A nanobody against a SAM domain-containing protein from Selaginella moellendorffii

This site posed a problem of mixed chemistry. A binder had to cover the small alanines and threonine of a helical surface while also satisfying the acidic, basic and amide groups around them, which are costly to bury without partners. The target was a SAM domain-containing protein from Selaginella moellendorffii, possibly just one domain of it, and the binder was a 124-residue nanobody. All structures and binding effects described here were inferred by computation, not observed in experiments.

Target sequence: MQTLEEYLGNGVLAGSSKIFTTNGYDDVHSLKSMTKNDMKSLGLTKQQQNALELRAFLDGHGLFEYADALEATRKTLAELRRGSSSVLSTRYGMKKGHASRFMEQESPLGDPKFTAGGCYLFNFTCLCNP

Starting nanobody: QVQLVESGGGLVQAGGSLKVSCAASGRYLSSFDIAWFRQAPGKEREFVSGIARNGNTVYADSVKGRFTISRDNTKNTVSLQMDSLKPEDTAVYYCAAGVFPPDDPPEPSDMGYWGQGTQVTVSS

The two are predicted to dock like this:
């Protein structure tokens, strides 16, 4: 089981656990539920917001071992996904299968949980507020 | 924000030796590729040496054979041993954490986290 400090990592979120716990975001599940507005209301920098988004994606795809390294590129999740699996493996040291998984077009079936306020299409059915 | 802290800078005579070290309080440097850059007055910041997460080392041509980079994961430090120092090695030395490109020396923009720098002055 991953602790809050382990999830926050060794980058821009390191040492920030008190901001989250004071506001009830006291475990990894709670952190992953934060909306963009929640992050702004806590006063998180854009870099910290981007780091949380990246870590949530990596954790949800079994790729968390790369979280510190990918954060250190200073690229957002969107920017990293616009690249190629070759760059991820050769430049950032992701194993080939992991780089492919990172670049995979996400199936709605592979994401069992919306971020707050979101909807997505599942088998041509819109799933909102499940 | 990530804070890297350099130490070990100072004044040394040409031909002498100096060791600079990089540490991070409360975090693990082993998650990053670590590089030393330096900046002399009026010049751009330039790559000196790097050590990848896998232990591979890289050196700028101007320091090969004179500088040795090493990583101590138990002390959570990266050190640069600088031997046979020359006046042209005078600069502020910065520790940086990031990810190395496969084909080129890292650029400052490849490094996401930086220390405040430590002055190394080599007198002739």
């Amino acid at each position: 089981m991953q602790t809050l400090e382990e999830y926050l990592g060794n980058g821009v979120l390191a040492g920030s656990s008190k901001i989250f716990t004071t506001n009830g975001y006291d475990d990894v599940h709670s952190l992953k539920s934060m909306t963009k507005n929640d992050m702004k209301s806590l006063g998180l920098t854009k870099q910290q917001q981007n780091a949380l988004e990246l870590r949530a994606f990596l954790d949800g795809h079994g790729l968390f071992e790369y979280a510190d390294a990918l954060e250190a590129t200073r690229k957002t999740l969107a920017e990293l996904r616009r690249g190629s699996s070759s760059v991820l493996s050769t430049r950032y040291g992701m194993k080939k299968g992991h780089a492919s998984r990172f670049m995979e077009q996400e199936s709605p079936l592979g994401d069992p949980k919306f971020t707050a306020g979101g909807c997505y299409l599942f088998n041509f059915t819109c799933l909102c507020n499940p | 924000q990530v804070q890297l802290v350099e130490s070990g800078g100072g004044l040394v005579q040409a031909g002498g030796s100096l060791k600079v070290s990089c540490a991070a309080s409360g975090r693990y440097l082993s998650s990053f590729d670590i590089a030393w850059f330096r900046q002399a007055p009026g010049k751009e910041r330039e790559f000196v040496s790097g050590i990848a997460r896998n232990g591979n080392t890289v050196y700028a041509d101007s320091v090969k054979g004179r500088f040795t980079i090493s990583r101590d994961n138990t002390k959570n430090t990266v050190s640069l041993q600088m031997d046979s120092l020359k006046p042209e090695d005078t600069a502020v030395y910065y520790c940086a954490a990031g990810v190395f490109p496969p084909d080129d020396p890292p650029e400052p923009s490849d490094m996401g986290y930086w220390g405040q720098g430590t002055q190394v002055t080599v007198s002739s």

Numbering is sequential along each chain, not by an antibody scheme. In the starting model, the nanobody's N-terminus and CDR1 met the target loop around Asn10, with CDR1 also reaching helical Asp68 and Ala72. CDR3 stretched from target Glu71 and Ala72 to Arg91, and CDR2 reached Tyr92. Every substitution was in the nanobody, and each mutant was compared with the parent, meaning the best design up to that point.

1. The mutant p.Tyr28Leu/p.Pro101Tyr altered two loops. In CDR1, Tyr28 had rested against target Asn10 and hydrogen-bonded to it through the main chain, while Pro101 in CDR3 had lain against target Arg91. Relative to the parent, the mutant was predicted to bind far worse, and it was dropped. No reliable complex emerged. A large ring at 101 may have crowded Arg91, but the two effects could not be separated.

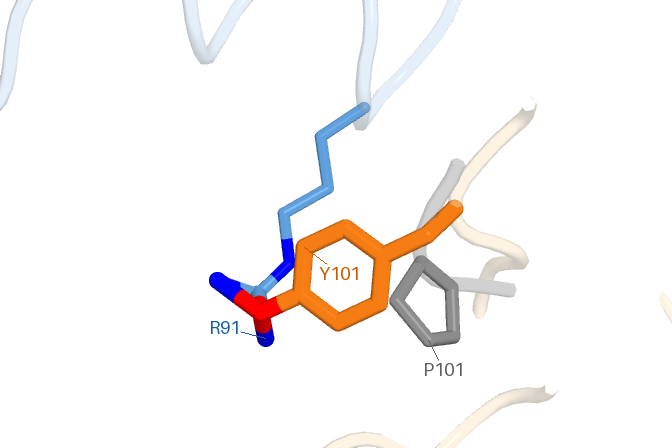
Close-up of p.Pro101Tyr beside target Arg91, with the old side chain gray, the new one orange and target residues blue. In every panel, a dashed line is a polar contact in that particular model; the discussion ignores those that don't recur across predictions.

2. Both substitutions in p.Val99Ile/p.Gly112Arg were in CDR3. Val99 had nestled against target Ala69, Thr73 and Tyr92, and Gly112 had only grazed Ala72 and Arg74. This mutant was modelled as binding much less avidly, and the parent stayed. Its placement on the target was uncertain. Isoleucine might have overfilled the space at 99, or the new arginine might have been unwelcome so near target Arg74.

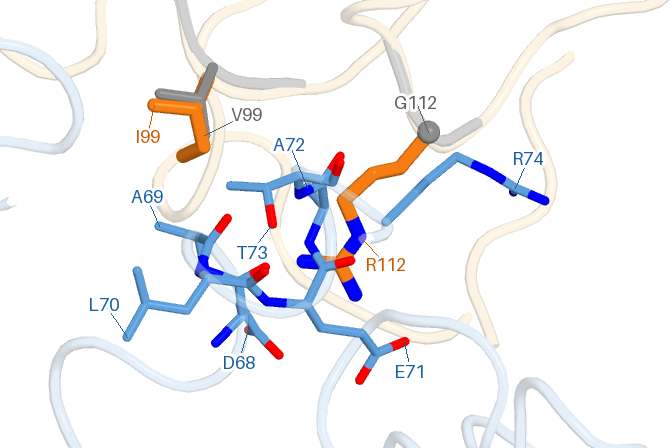
The p.Val99Ile/p.Gly112Arg mutant overlaid on the parent's pose, with target residues Asp68 through Arg74.

3. In CDR1, p.Gly26Asp/p.Ser31Ile replaced a glycine at the fringe of target Asn10 and a serine that touched and hydrogen-bonded to target Asp68. The model expected binding to fall steeply, and neither substitution was kept. There was no dependable pose to inspect. Isoleucine has no hydroxyl to offer a carboxylate, which was one plausible cause, although losing the backbone freedom of Gly26 could also have mattered.

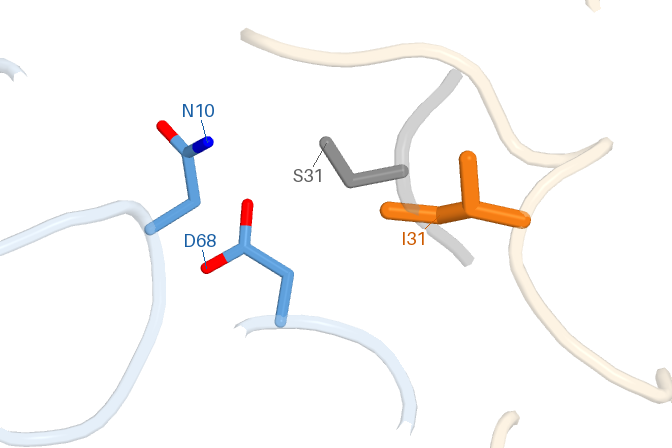
Close-up of p.Ser31Ile with target Asn10 and Asp68.

4. The substitution p.Phe100Ile exchanged a CDR3 ring that scarcely reached target Arg91 for a branched aliphatic group. There was reason to expect binding neither stronger nor weaker, so the parent was retained. Ile100 was equally peripheral, suggesting that the ring had contributed little. Elsewhere, nanobody Ser31 gained a hydrogen bond to target Asn10, and Arg53 lost its bond to the backbone of target Tyr92.

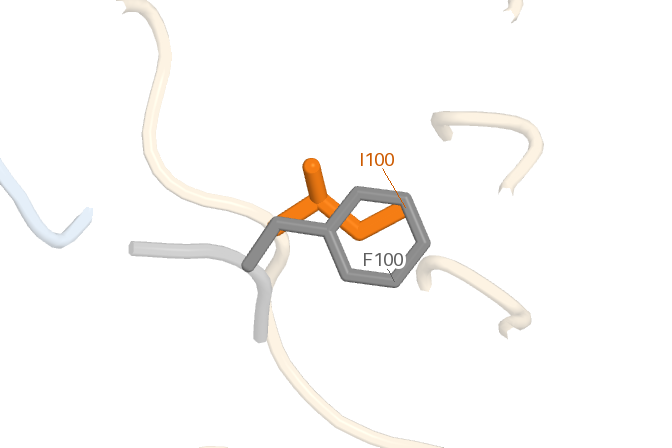
Close-up of p.Phe100Ile, with no target residue near enough to be drawn.

5. With p.Pro101Trp/p.Pro102Asp, two consecutive CDR3 prolines, both in contact with target Arg91, gave way to an indole and a carboxylate. Predicted binding was far worse than the parent's, and the mutant was set aside. The chains found no convincing arrangement, even though aspartate could in principle pair with arginine. Bulk at 101 was again a suspect, as was loosening of the loop.

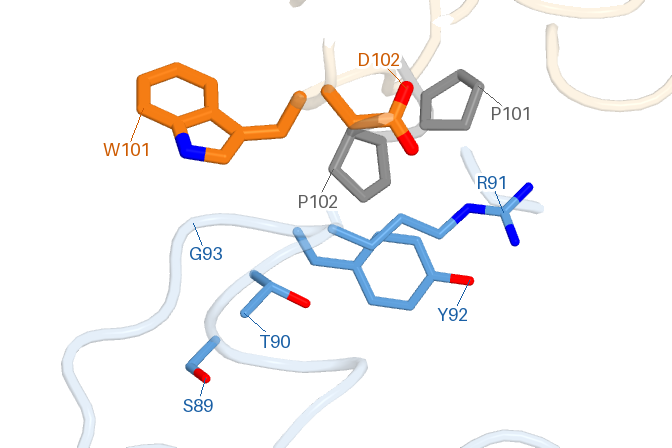
The p.Pro101Trp/p.Pro102Asp mutant overlaid on the parent's pose, with target residues Ser89 through Gly93.

6. The mutant p.Val99Ala/p.Pro101Ser changed the CDR3 valine lying on target Ala69, Thr73 and Tyr92, together with the proline on Arg91. It was predicted to bind more avidly, and it became the parent. Ala99 still met Ala69 and Tyr92, while Ser101 leaned on Thr90 and formed a backbone-to-backbone hydrogen bond with Arg91. Nanobody Ser31 also gained a bond to target Asn10. Lost were the contacts of nanobody Val2 with Gly11 and Pro102 with Arg91, and the Arg53 bond to Tyr92. Smaller side chains perhaps let the main chains approach, and serine has the amide hydrogen that proline lacks, but neither substitution could be credited alone.

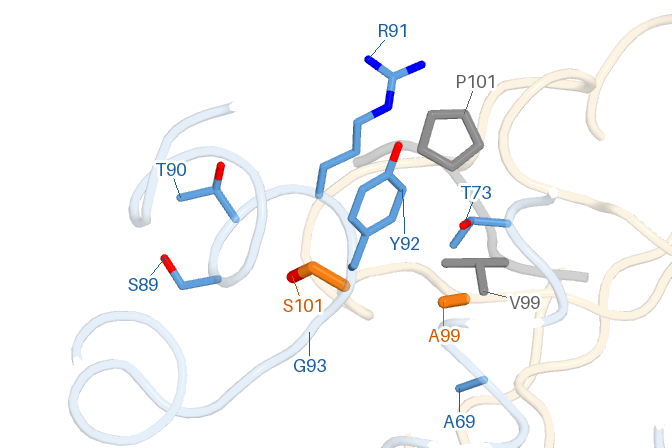
Close-up of p.Val99Ala/p.Pro101Ser with target Ala69, Thr73 and Ser89 through Gly93.

7. Next came p.Gly98Pro, at a CDR3 glycine that only skirted target Ala69 and Ala72. The model expected a sharp fall in binding, and the glycine stayed. The mutant could not be placed with confidence. Since Gly98 had so little contact to lose, the likelier explanation was that proline's ring forced an unsuitable backbone shape on the loop.

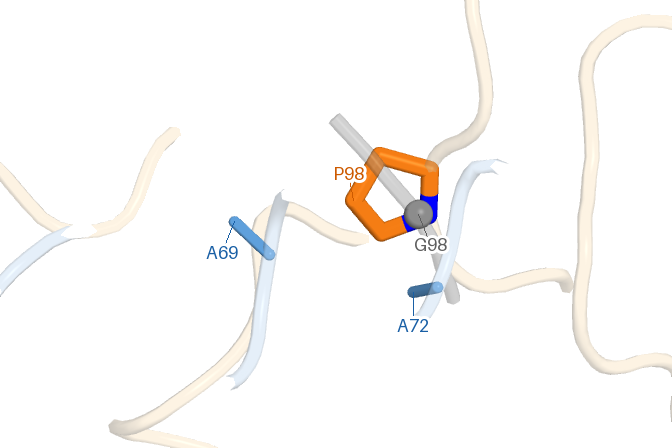
The p.Gly98Pro mutant overlaid on the parent's pose, with target Ala69 and Ala72.

8. The substitution p.Tyr28Thr removed a CDR1 ring from a residue that, in this parent, held target Asn10 only by a main-chain hydrogen bond. There was reason to expect stronger binding, and the mutant became the parent. Thr28 made the same bond, which needs no particular side chain. The ring was evidently dispensable, but the contacts did not explain the gain.

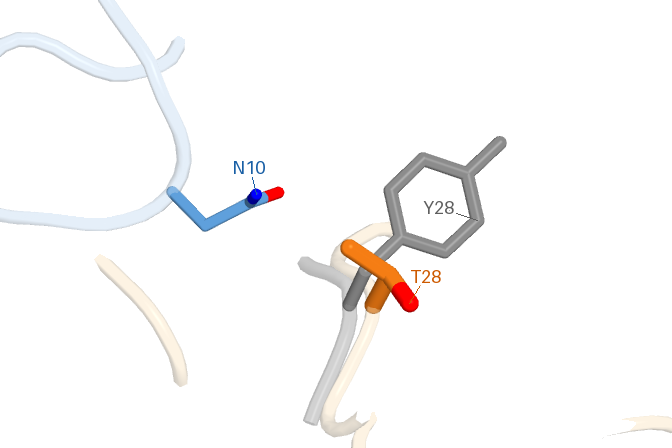
Close-up of p.Tyr28Thr with target Asn10.

9. The mutant p.Ser31Tyr/p.Asp104Tyr placed tyrosines at the CDR1 serine bonded to target Asp68 and at a CDR3 aspartate that brushed Thr90. It was predicted to bind worse than the parent and was not carried forward. Tyr31 touched Asp68 without hydrogen-bonding to it, Tyr104 lay against Arg91, and nanobody Thr28 lost its bond to Asn10. The added packing apparently failed to repay the lost polar interactions, though the blame could not be apportioned.

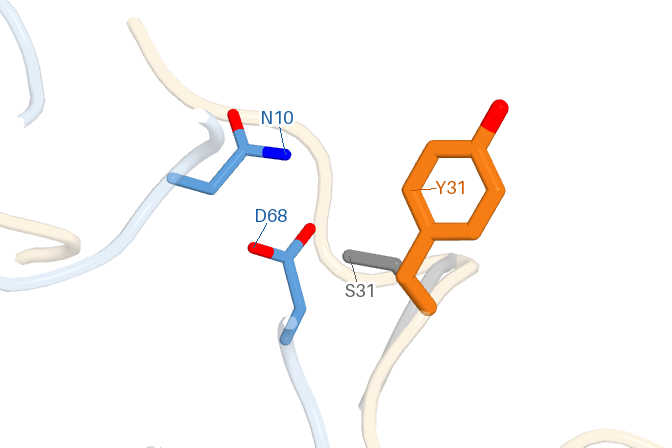
Close-up of p.Ser31Tyr with target Asn10 and Asp68.

10. In p.Met111Phe, an aromatic ring replaced a CDR3 methionine at the margin of target Ala72 and Arg74. The mutant was modelled as binding about as avidly as before, and methionine was kept. Phe111 only grazed Ala72, although nanobody Ser101 picked up contact with target Arg91. Position 111 seemed too far from the surface for a ring to help.

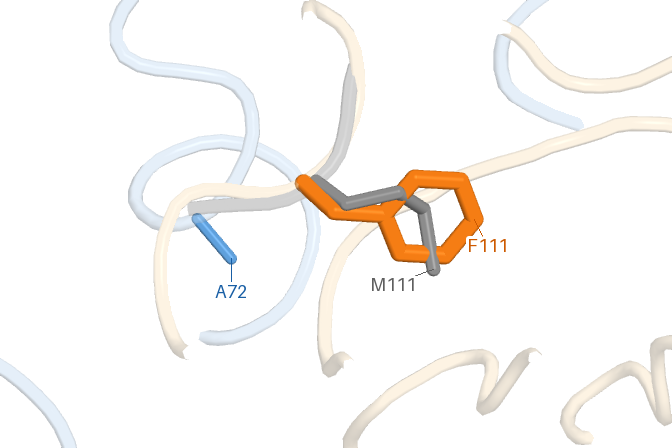
Close-up of p.Met111Phe with target Ala72.

11. The substitution p.Ala97Pro lay at the base of CDR3, where the alanine had made only glancing contact with target Ala72. Binding was predicted to drop heavily, leaving the parent in place. No trustworthy complex was obtained. As at 98, proline probably disturbed the strand leading into the loop, by removing an amide hydrogen and restricting rotation.

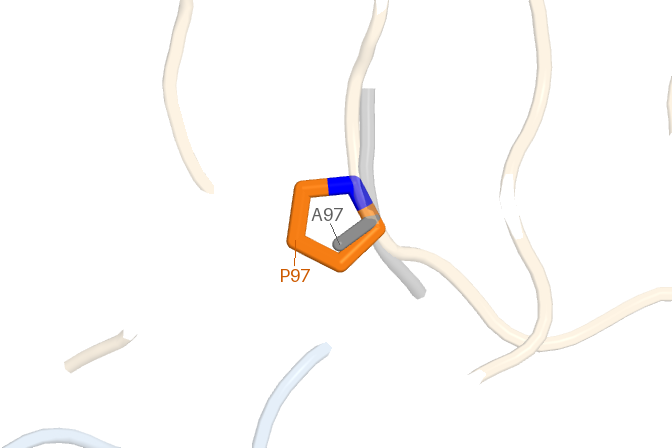
The p.Ala97Pro mutant overlaid on the parent's pose, with no target residue near enough to be drawn.

12. With p.Glu107Ile, a hydrophobic side chain replaced a CDR3 glutamate that hardly touched target Arg91. There was reason to expect stronger binding, and this mutant took over as parent. Ile107 remained just as marginal, but nanobody Arg53 in CDR2 recovered its hydrogen bond to the Tyr92 backbone. The glutamate had formed no salt bridge to give up, and the benefit was presumably indirect, perhaps through the way CDR3 settled.

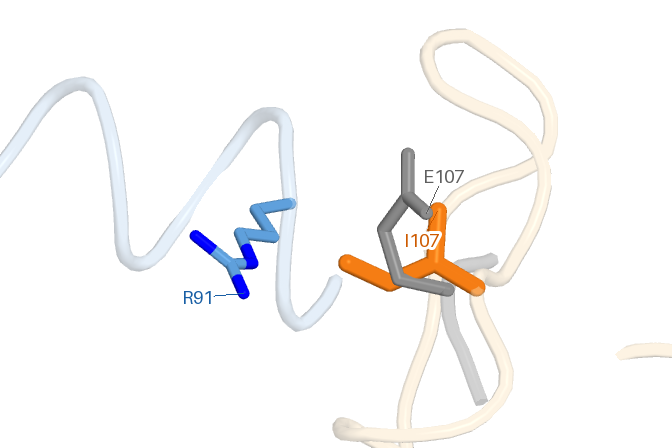
Close-up of p.Glu107Ile with target Arg91.

13. The substitution p.Asp104Thr put a short hydroxyl side chain in place of the CDR3 aspartate, which hovered at the edge of target Thr90 and Arg91. The mutant was predicted to bind better and was adopted as the parent. Thr104 hydrogen-bonded to the backbone of Thr90. A hydroxyl can donate a hydrogen bond, as a carboxylate cannot, and is cheaper to strip of water, so it plausibly suited this exposed main chain.

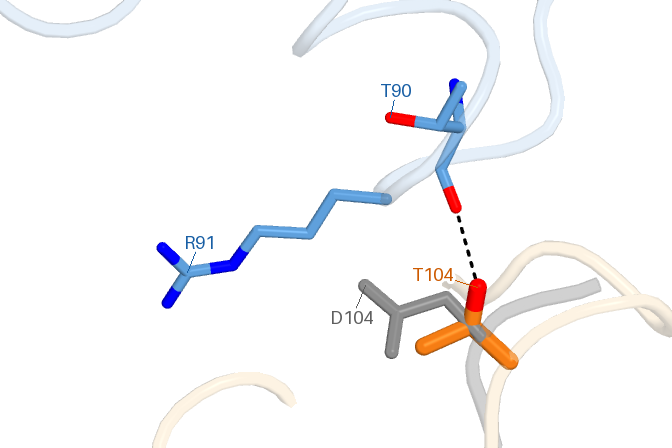
Close-up of p.Asp104Thr with target Thr90 and Arg91.

14. The mutant p.Arg53Tyr/p.Tyr113Pro involved CDR2 and CDR3. Arg53 had lain on target Ala69 and bonded to the Tyr92 backbone, while Tyr113 had covered Ala72 and bonded to Glu71. The mutant was expected to bind far less avidly, and it was discarded. The model gave no credible pose. Each substitution removed a side chain that combined packing with hydrogen bonding, and either loss, or proline's backbone constraint, might have been enough.

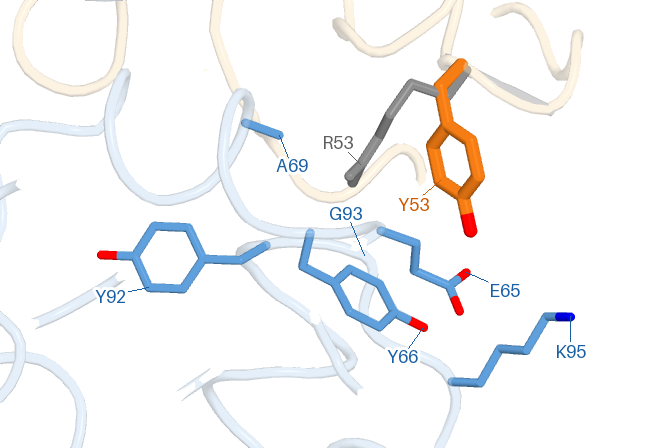
The p.Arg53Tyr substitution overlaid on the parent's pose, with target Glu65, Tyr66, Ala69, Tyr92, Gly93 and Lys95.

15. The substitution p.Ala99Gly deleted the CDR3 methyl group that sat against target Ala69 and Tyr92. The model expected binding to fall a long way, and alanine was retained. Gly99 came only into faint contact with Ala69, Thr73, Arg91 and Tyr92. At the nanobody's N-terminus, Gln1 parted from target Gly11 and Val2 lost its main-chain bond with Asn10. The methyl probably filled a small hydrophobic space, and glycine may also have made the loop too mobile.

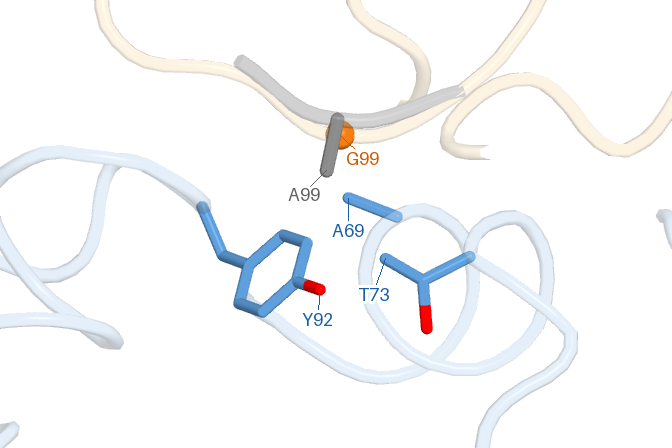
Close-up of p.Ala99Gly with target Ala69, Thr73 and Tyr92.

16. In CDR1, p.Arg27Glu reversed the charge of a residue lying along target Asn10 and Ala14. There was reason to expect weaker binding, so arginine stayed. Glu27 kept the same neighbours, and nanobody Ser31 even gained a hydrogen bond to Asn10, so the contacts did not account for the decline. Repulsion from nearby target Glu5 was one possibility.

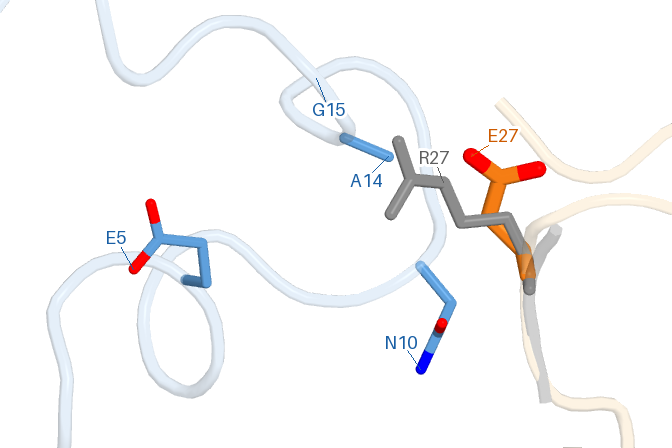
Close-up of p.Arg27Glu with target Glu5, Asn10, Ala14 and Gly15.

17. The substitution p.Thr104Ser took the methyl off the CDR3 threonine bonded to the backbone of target Thr90. The mutant was predicted to bind about the same as the parent, which was kept. Ser104 preserved the hydrogen bond, suggesting that the hydroxyl mattered here and the methyl did not.

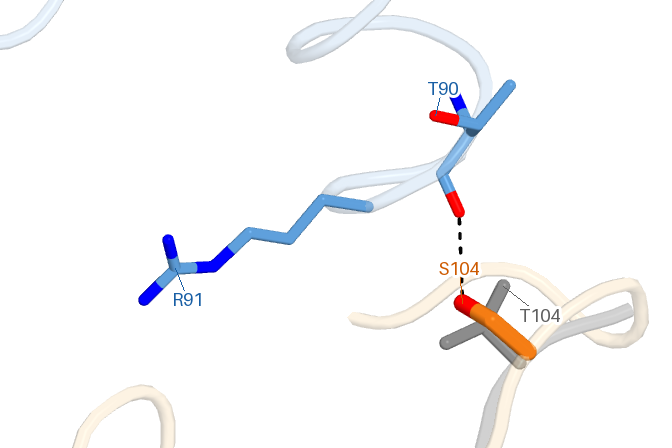
Close-up of p.Thr104Ser with target Thr90 and Arg91.

The best design was therefore mutant 13, carrying p.Tyr28Thr/p.Val99Ala/p.Pro101Ser/p.Asp104Thr/p.Glu107Ile. It was predicted to bind far better than the starting nanobody, with a confidently modelled interface.

Final nanobody: QVQLVESGGGLVQAGGSLKVSCAASGRTLSSFDIAWFRQAPGKEREFVSGIARNGNTVYADSVKGRFTISRDNTKNTVSLQMDSLKPEDTAVYYCAAGAFSPDTPPIPSDMGYWGQGTQVTVSS

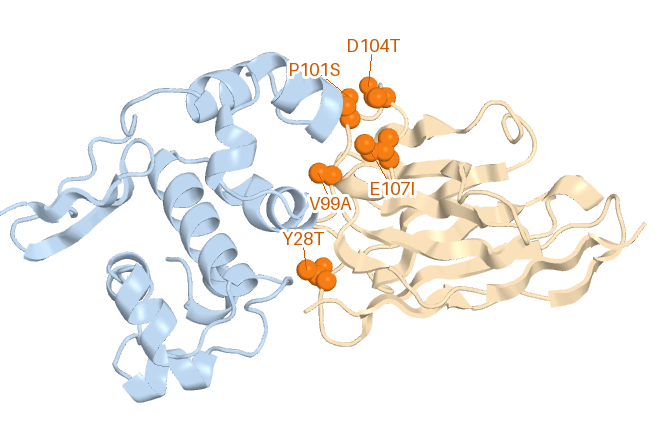
The whole final complex, with the target pale blue, the nanobody pale orange and side chains that differ from the start as orange spheres.

For this target, the predictions favored close approach by small residues and hydrogen bonds involving the main chain. In CDR3 they favored a small hydrophobic side chain at 99 against target Ala69 and Tyr92, with alanine much preferred to glycine. Alongside it they favored serine at 101, pairing backbones with Arg91, and threonine or serine at 104 for the Thr90 backbone. In CDR1 they favored arginine over glutamate at 27, threonine over tyrosine at 28, and, less certainly, serine at 31 for Asp68. Isoleucine was preferred to glutamate at 107, while the hydrophobic exchanges at 100 and 111 made little difference.

Other nanobody residues carried the modelled interface without being tested singly. Val2 bonded to the backbone of target Asn10, and Phe32 covered Asn10, Asp68 and Ala72. Arg53 reached Ala69 and Tyr92, Asp110 formed salt bridges with Lys75 and Arg91, the Gly112 backbone bonded to Ala72 and Arg74, and Tyr113 bonded to Glu71. The predictions argued most clearly against proline at 97 or 98, glycine at 99 and glutamate at 27. Bulky replacements at 31, 99, 101 and 112 also looked risky, though that evidence came only from paired substitutions.